Interviewer: The target is a glycoside hydrolase from Mycolicibacterium agri: MQVDTILAARAVSAAFPEILDIGGVRSDPLKWHPHGLAIDVMIPNARSEEGKALGDSVLAYVLANAERFGVVHAIWRQTIYRPDGSKRVMKSRGSDTANHYDHVHVATKGGGYPSEGQTFLR

The starting nanobody, numbered sequentially along the chain, is: EVQLVESGGGLVQPGGSLRLSCAASGYTLSNAFTGWYRQAPGKGREFVAAITANDRTLYADSVKGRFTISRDNSKNTVYLQMNSLRAEDTAVYYCAAFGISRPRYNYWGQGTQVTVSS

Designer: All structures and binding effects here are computed predictions, not laboratory measurements.

Interviewer: What does the nanobody edit Arg56→Leu do to affinity?

Designer: It lowers predicted affinity sharply. Arg56, in CDR2, rests against the target's Phe16 and forms a salt bridge with its Glu18. Leucine offers no charge to pair with glutamate, which may be why no reliable binding arrangement emerges.

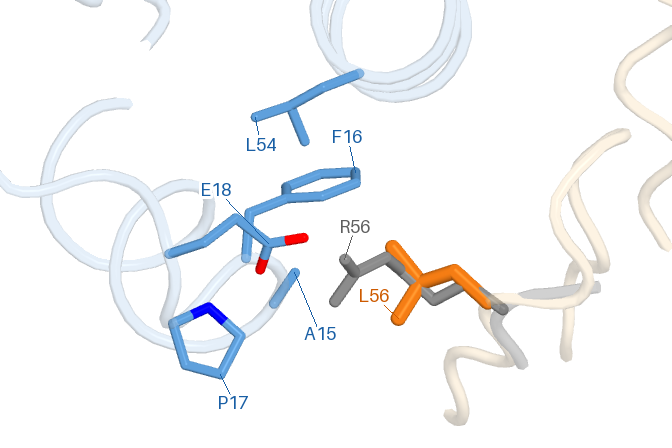
Arg56→Leu overlaid on the earlier pose, with the old side chain gray, the new one orange and target residues, including Phe16 and Glu18, blue. In every panel, a dashed line is a polar contact in that particular model; the description keeps to bonds found in a majority of the models.

Interviewer: Is the Asn54→Ser, Arg56→Lys variant a weaker or stronger partner?

Designer: Weaker, the predictions say, and its placement is uncertain. Asn54, also in CDR2, only grazes the target's Ala53. Lysine keeps the charge at 56, so arginine's reach and shape may matter too, though either edit could be responsible.

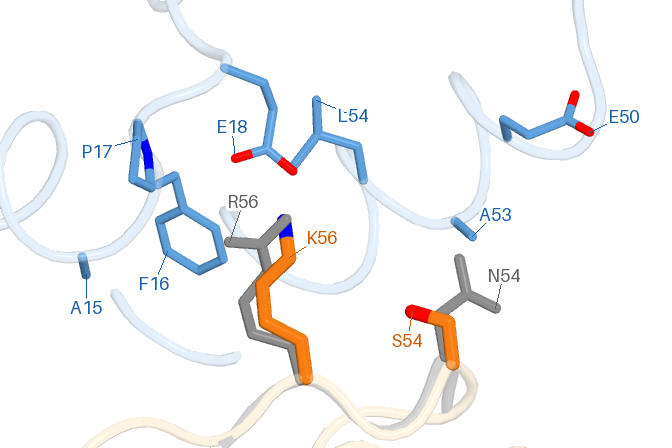
Asn54→Ser and Arg56→Lys overlaid on the earlier pose, near target Phe16, Glu18 and Ala53.

Interviewer: Is Ile100→Leu, in CDR3, neutral for binding?

Designer: No, it's predicted to be beneficial. Leucine keeps isoleucine's contacts with target Asp56 and Tyr81 and the backbone hydrogen bond to Lys87, and adds Leu59. Branching farther from the backbone seems to suit this hydrophobic patch. The binder's Phe33 also gains target Ala64. This becomes the current lead.

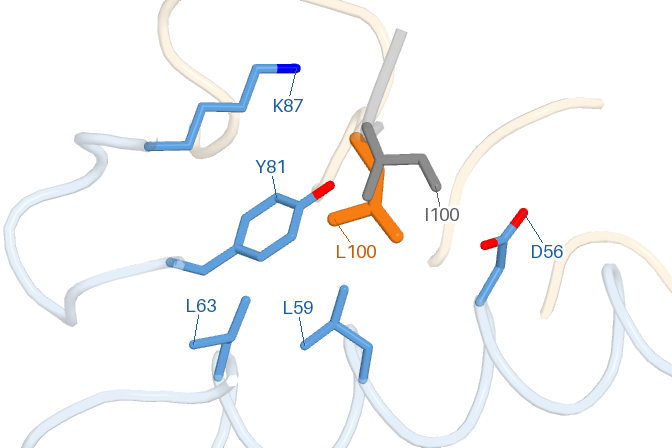
Ile100→Leu beside target Asp56, Leu59, Tyr81 and Lys87.

Interviewer: Would Pro103→Ser be preferred over the current lead?

Designer: No, the lead is expected to bind better. Either residue merely brushes target Gly85 and Lys87, but the binder's Arg104 loses its packing against Gly85, and Tyr105 its backbone hydrogen bond there. Proline's rigidity probably holds CDR3 in shape.

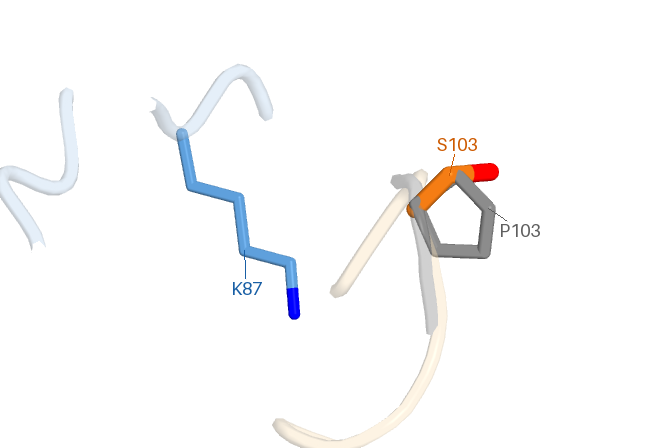
Pro103→Ser near target Lys87.

Interviewer: Are Asn54→Leu and Tyr105→Lys tolerated without loss of affinity?

Designer: No, much of the predicted affinity is lost, with no dependable pose. Asn54 hardly meets the target, whereas Tyr105 in CDR3 lies against its Leu63, Tyr81, Arg82, Gly85 and Ser86. Replacing that broad ring with a flexible, charged chain is the likelier cause.

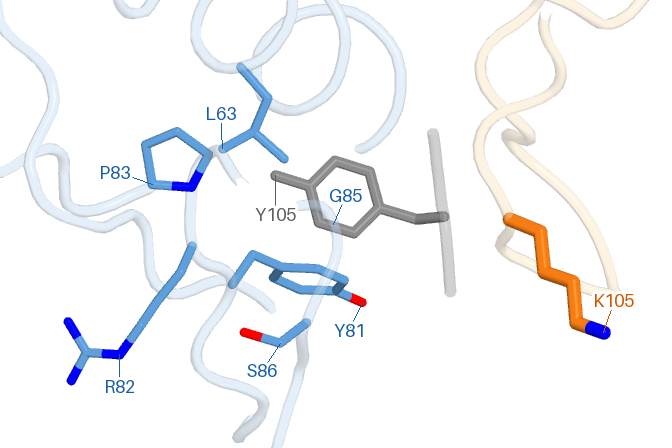
Tyr105→Lys near target Leu63, Tyr81 and Arg82.

Interviewer: Would an Arg104→Asn variant lose its grip?

Designer: No, its modelled grip stays about the same. Arginine hydrogen-bonds to the backbone of target Asp84 and leans on Gly85, while asparagine just skims Gly85. Those CDR3 contacts seem to contribute little, and the lead keeps arginine.

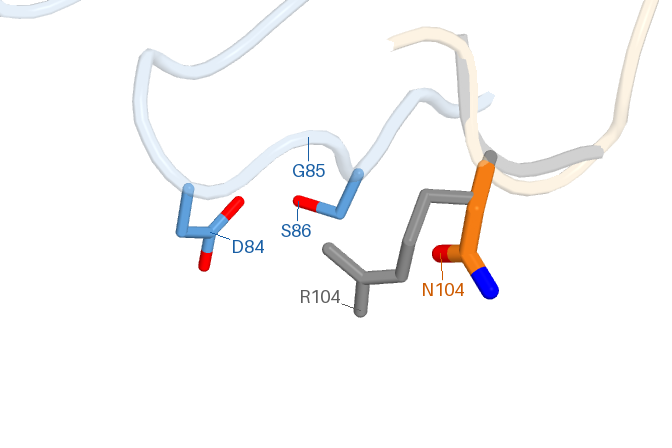
Arg104→Asn beside target Asp84 and Gly85.

Interviewer: What do Phe33→Ile and Tyr105→Phe do to affinity?

Designer: They lower it greatly in the prediction, leaving no trustworthy pose. Phe33, in CDR1, covers Ala60, Tyr61 and Ala64 on a target helix, which isoleucine may be too small to span. Phenylalanine at 105 keeps the ring but drops the hydroxyl. This trial cannot separate the two effects.

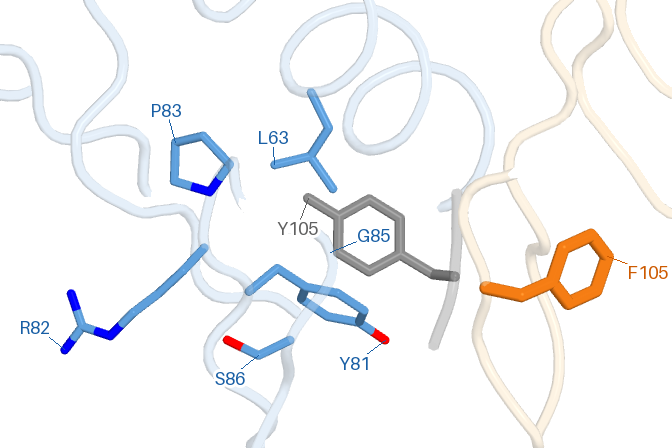
Tyr105→Phe overlaid on the earlier pose, near target Leu63, Tyr81 and Arg82.

Interviewer: Is the Phe98→Tyr, Tyr105→Phe variant a weaker or stronger partner?

Designer: Stronger, by prediction. Tyr98 in CDR3 adds target Leu63 to the existing Ala64 contact. Phe105 gives up Arg82, hydrogen bond included, but gains Lys87 and keeps the backbone bond to Gly85. Both rings now meet hydrophobic Leu63. Neither edit earns the credit alone, and both enter the current lead. This also points to Phe33→Ile as the previous trial's problem.

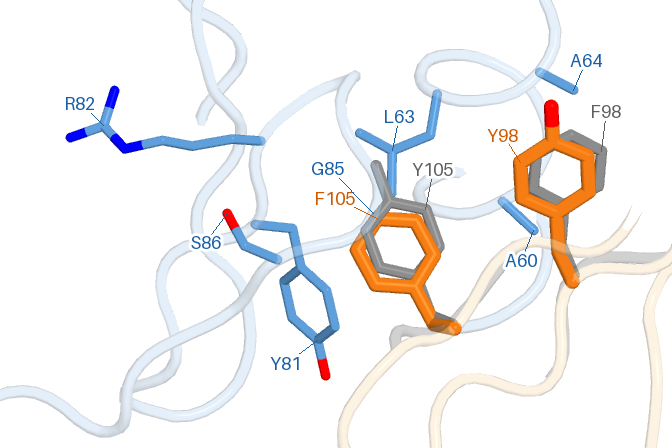
Phe98→Tyr and Tyr105→Phe beside target Leu63, Ala64 and Tyr81.

Interviewer: Is Arg56→Gly with Phe105→Tyr a neutral change?

Designer: No, it's predicted to be highly detrimental, and no clear pose forms. Tyrosine at 105 served in earlier leads, so suspicion falls on glycine, which has no side chain to meet target Phe16 or Glu18.

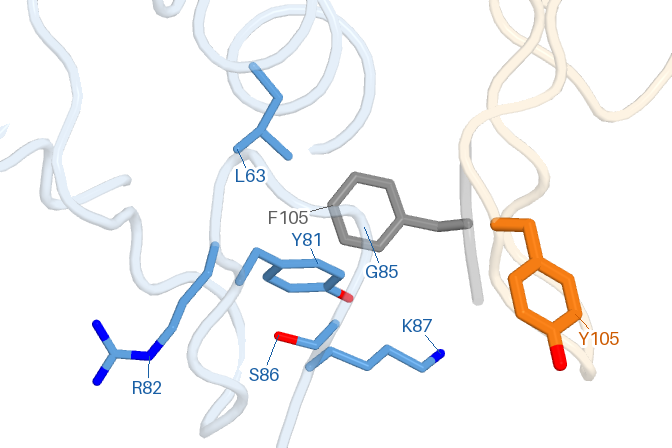
Phe105→Tyr overlaid on the earlier pose, near target Leu63, Tyr81 and Lys87.

Interviewer: Would Phe105→Trp with Asn106→Ala be preferred over the current lead?

Designer: No, the predictions favor the lead. Tryptophan trades target Lys87 for Arg82 and Pro83 and adds hydrogen bonds to the target's backbone, but alanine loses Asn106's bond to the Pro83 backbone. The binder's Phe47 and Tyr98 gain packing, while its Phe33 loses target Ala64 and Tyr37 its hydrogen bond there. The extra contacts apparently don't repay these losses.

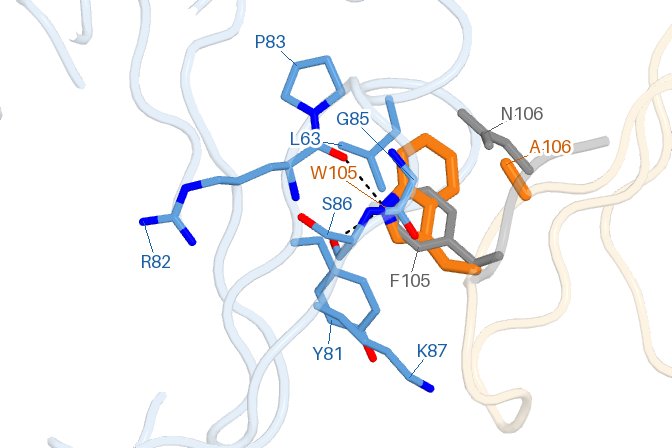
Phe105→Trp and Asn106→Ala near target Tyr81, Arg82 and Pro83.

Interviewer: Are Tyr98→His and Phe105→Val tolerated without loss of affinity?

Designer: No, computed affinity drops steeply, and the pose is unresolved. Histidine is smaller and more polar than tyrosine, and valine is much shorter than phenylalanine, so both plausibly leave target Leu63 poorly covered.

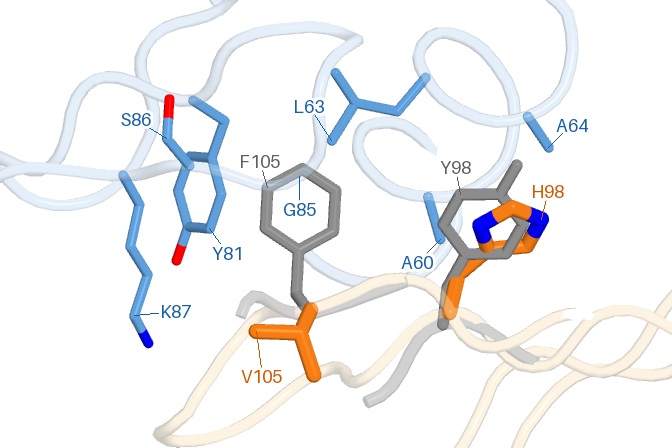
Tyr98→His and Phe105→Val overlaid on the earlier pose, near target Leu63, Ala64 and Tyr81.

Interviewer: Would a Thr52→Lys, Ser101→Gly variant lose its grip?

Designer: Yes, its predicted grip loosens greatly, with no settled pose. Thr52 in CDR2 sits against target Ser57, where lysine may not fit. Ser101 makes a backbone hydrogen bond to target Lys87. Glycine could still make that bond, but might leave CDR3 too flexible.

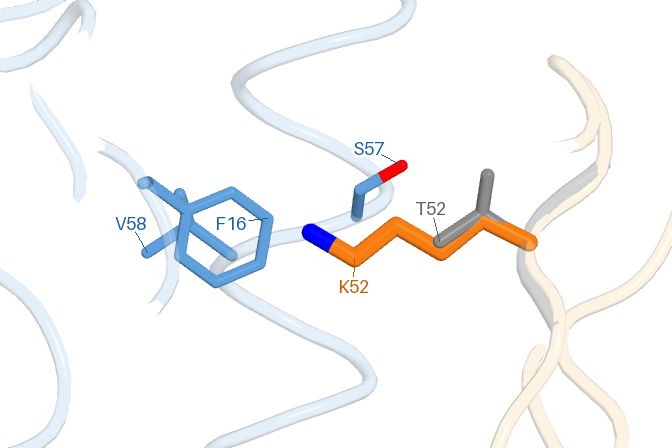
Thr52→Lys overlaid on the earlier pose, near target Phe16, Ser57 and Val58.

Interviewer: What do Leu58→Met and Tyr98→Gly do to affinity?

Designer: They cut predicted affinity heavily, and no convincing pose remains. Leu58 in CDR2 nestles against target Ala15 and Tyr61, and methionine is at least similarly hydrophobic. Glycine removes the whole ring covering target Leu63 and Ala64, probably the greater loss.

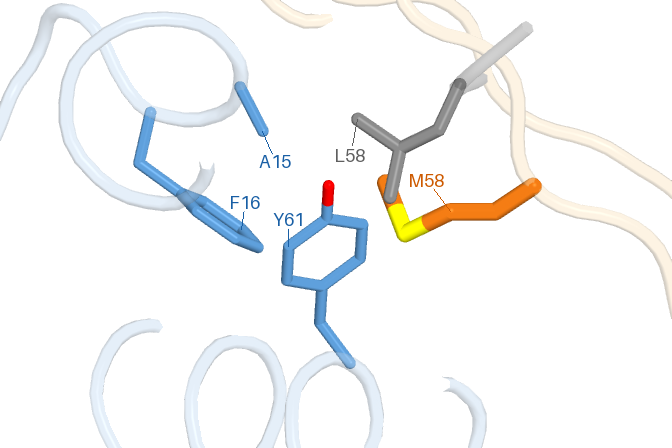
Leu58→Met beside target Ala15, Phe16 and Tyr61.

Interviewer: Is the Phe33→Tyr, Phe105→Asn variant a weaker or stronger partner?

Designer: Far weaker, as modelled, and it cannot be placed reliably. Tyrosine brings a hydroxyl to the largely nonpolar patch at target Ala60, Tyr61 and Ala64, while asparagine replaces the ring against Leu63 and Tyr81 with a small polar group. Either could be costly.

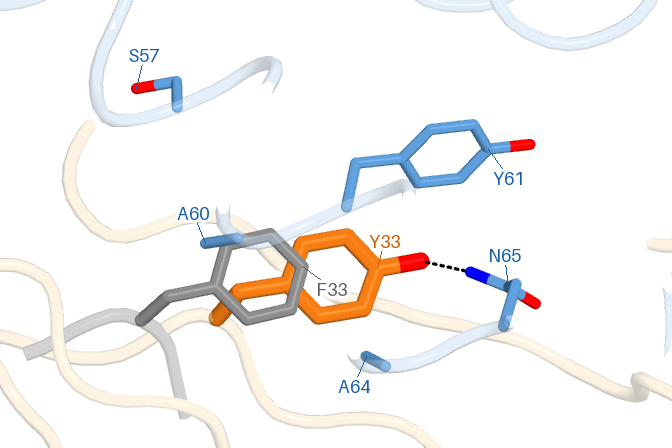
Phe33→Tyr beside target Ala60, Tyr61 and Ala64.

Interviewer: Is Asn106→Leu neutral for binding?

Designer: No, it's predicted to be very detrimental. Leucine's side chain cannot replace asparagine's hydrogen bond to the backbone of target Pro83, and makes no lasting contact. The bonds from binder Tyr37 to target Ala64 and from Phe105 to Gly85 go too, suggesting that Asn106 helps seat CDR3.

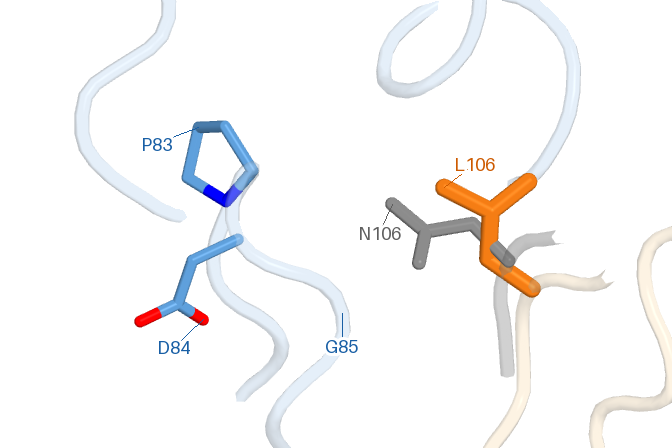
Asn106→Leu near target Pro83, Asp84 and Gly85.

Interviewer: Would Tyr98→Arg with Phe105→Arg be preferred over the current lead?

Designer: No, the lead is expected to bind far better, and the variant finds no credible pose. Two positive charges replace the rings around target Leu63, near its Arg82 and Lys87. Lost packing and charge repulsion could both contribute.

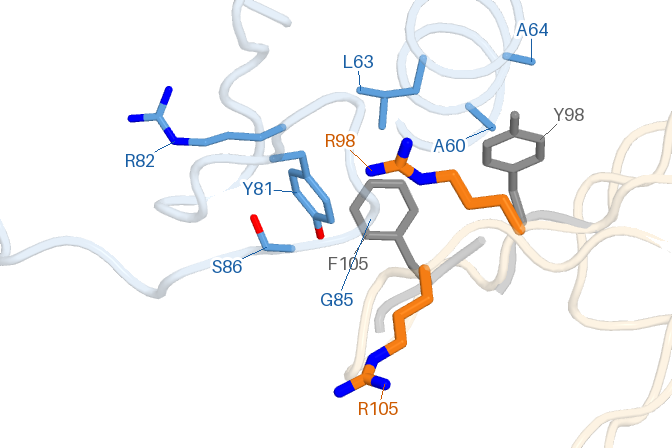
Tyr98→Arg and Phe105→Arg overlaid on the earlier pose, near target Leu63, Tyr81 and Arg82.

Interviewer: Is Asp55→Gly tolerated without loss of affinity?

Designer: Yes, and predicted affinity even improves. Neither residue makes a stable target contact, though the binder's framework Phe47 gains packing against target Tyr61. Glycine may ease the CDR2 turn next to Arg56, but the contacts don't establish that. The edit joins the current lead.

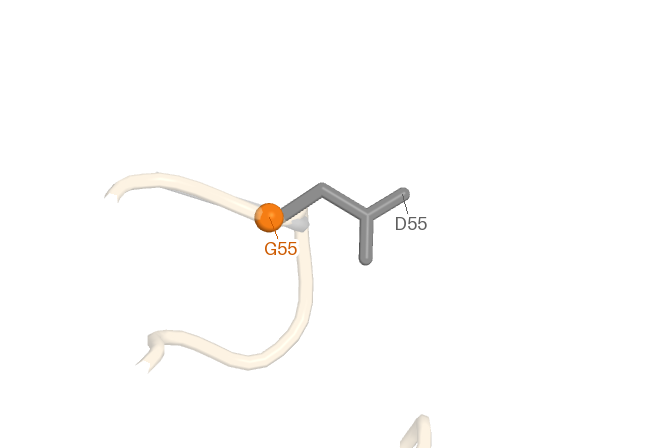
Asp55→Gly, with no target residue close enough to be drawn.

Interviewer: Would a Gly99→Ile, Arg102→Leu variant lose its grip?

Designer: No, its computed grip tightens. Position 99 has no persistent target contact before or after, and 102 keeps its backbone hydrogen bond to target Lys87, so contacts don't explain the gain. Isoleucine might stiffen CDR3, or removing arginine might relieve repulsion from Lys87. Both edits enter the current lead.

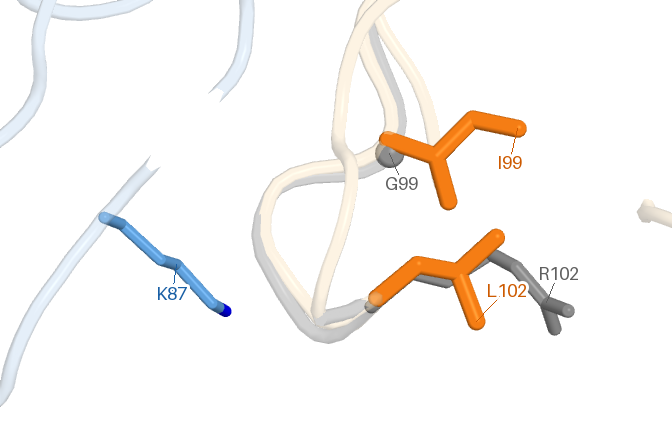
Gly99→Ile and Arg102→Leu, with target Lys87.

Interviewer: What do Arg104→Lys and Phe105→Leu do to affinity?

Designer: They lower predicted affinity. Lysine hydrogen-bonds to the backbone of target Asp84, which arginine now only brushes. Leucine, however, loses target Leu63 and Ser86, suggesting it is too small for the ring's role. The binder's Leu100 also loses target Tyr81, and its Asp61 loses a salt bridge to target Arg122.

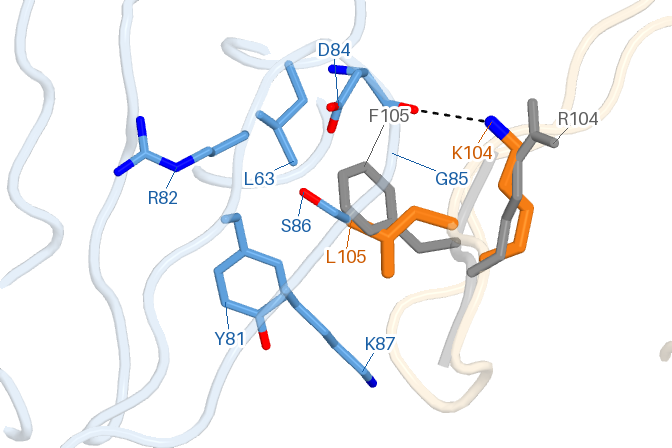
Arg104→Lys and Phe105→Leu near target Leu63, Tyr81 and Asp84.

Interviewer: Which design is best overall?

Designer: The current lead, carrying Asp55→Gly, Phe98→Tyr, Gly99→Ile, Ile100→Leu, Arg102→Leu and Tyr105→Phe. It has a confidently modelled interface and is predicted to bind far better than the starting nanobody.

Its sequence is: EVQLVESGGGLVQPGGSLRLSCAASGYTLSNAFTGWYRQAPGKGREFVAAITANGRTLYADSVKGRFTISRDNSKNTVYLQMNSLRAEDTAVYYCAAYILSLPRFNYWGQGTQVTVSS

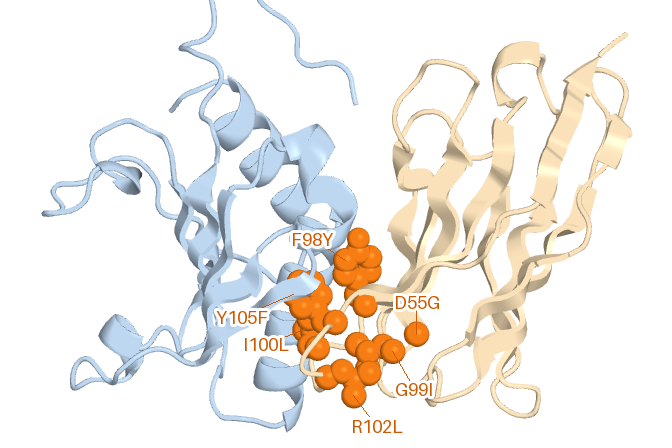
The whole final complex, with the target pale blue, the binder pale orange and side chains that differ from the start as orange spheres.

Interviewer: What does this target want from a binder?

Designer: The predictions favor hydrophobic and aromatic side chains over its helix from Leu59 to Ala64 and the neighboring Tyr81. On the binder, that means phenylalanine at 33 and 105, tyrosine at 98 and leucine at 100, supported by framework Tyr37 and Phe47. In CDR2 they favor arginine at 56, facing target Phe16 and Glu18, and glycine at 55, with the best design keeping compact Thr52 and hydrophobic Leu58.

They also favor a CDR3 shaped to make backbone hydrogen bonds with target Gly85 and Lys87. Pro103 and Asn106 appear to support that shape, although neither is a main contact in the final model. Ile99 and Leu102 help as a pair, and 104 tolerates asparagine.

The predictions argue against replacing Arg56, Pro103 or Asn106, and against small or charged residues in place of the rings, although the ring evidence comes from paired edits.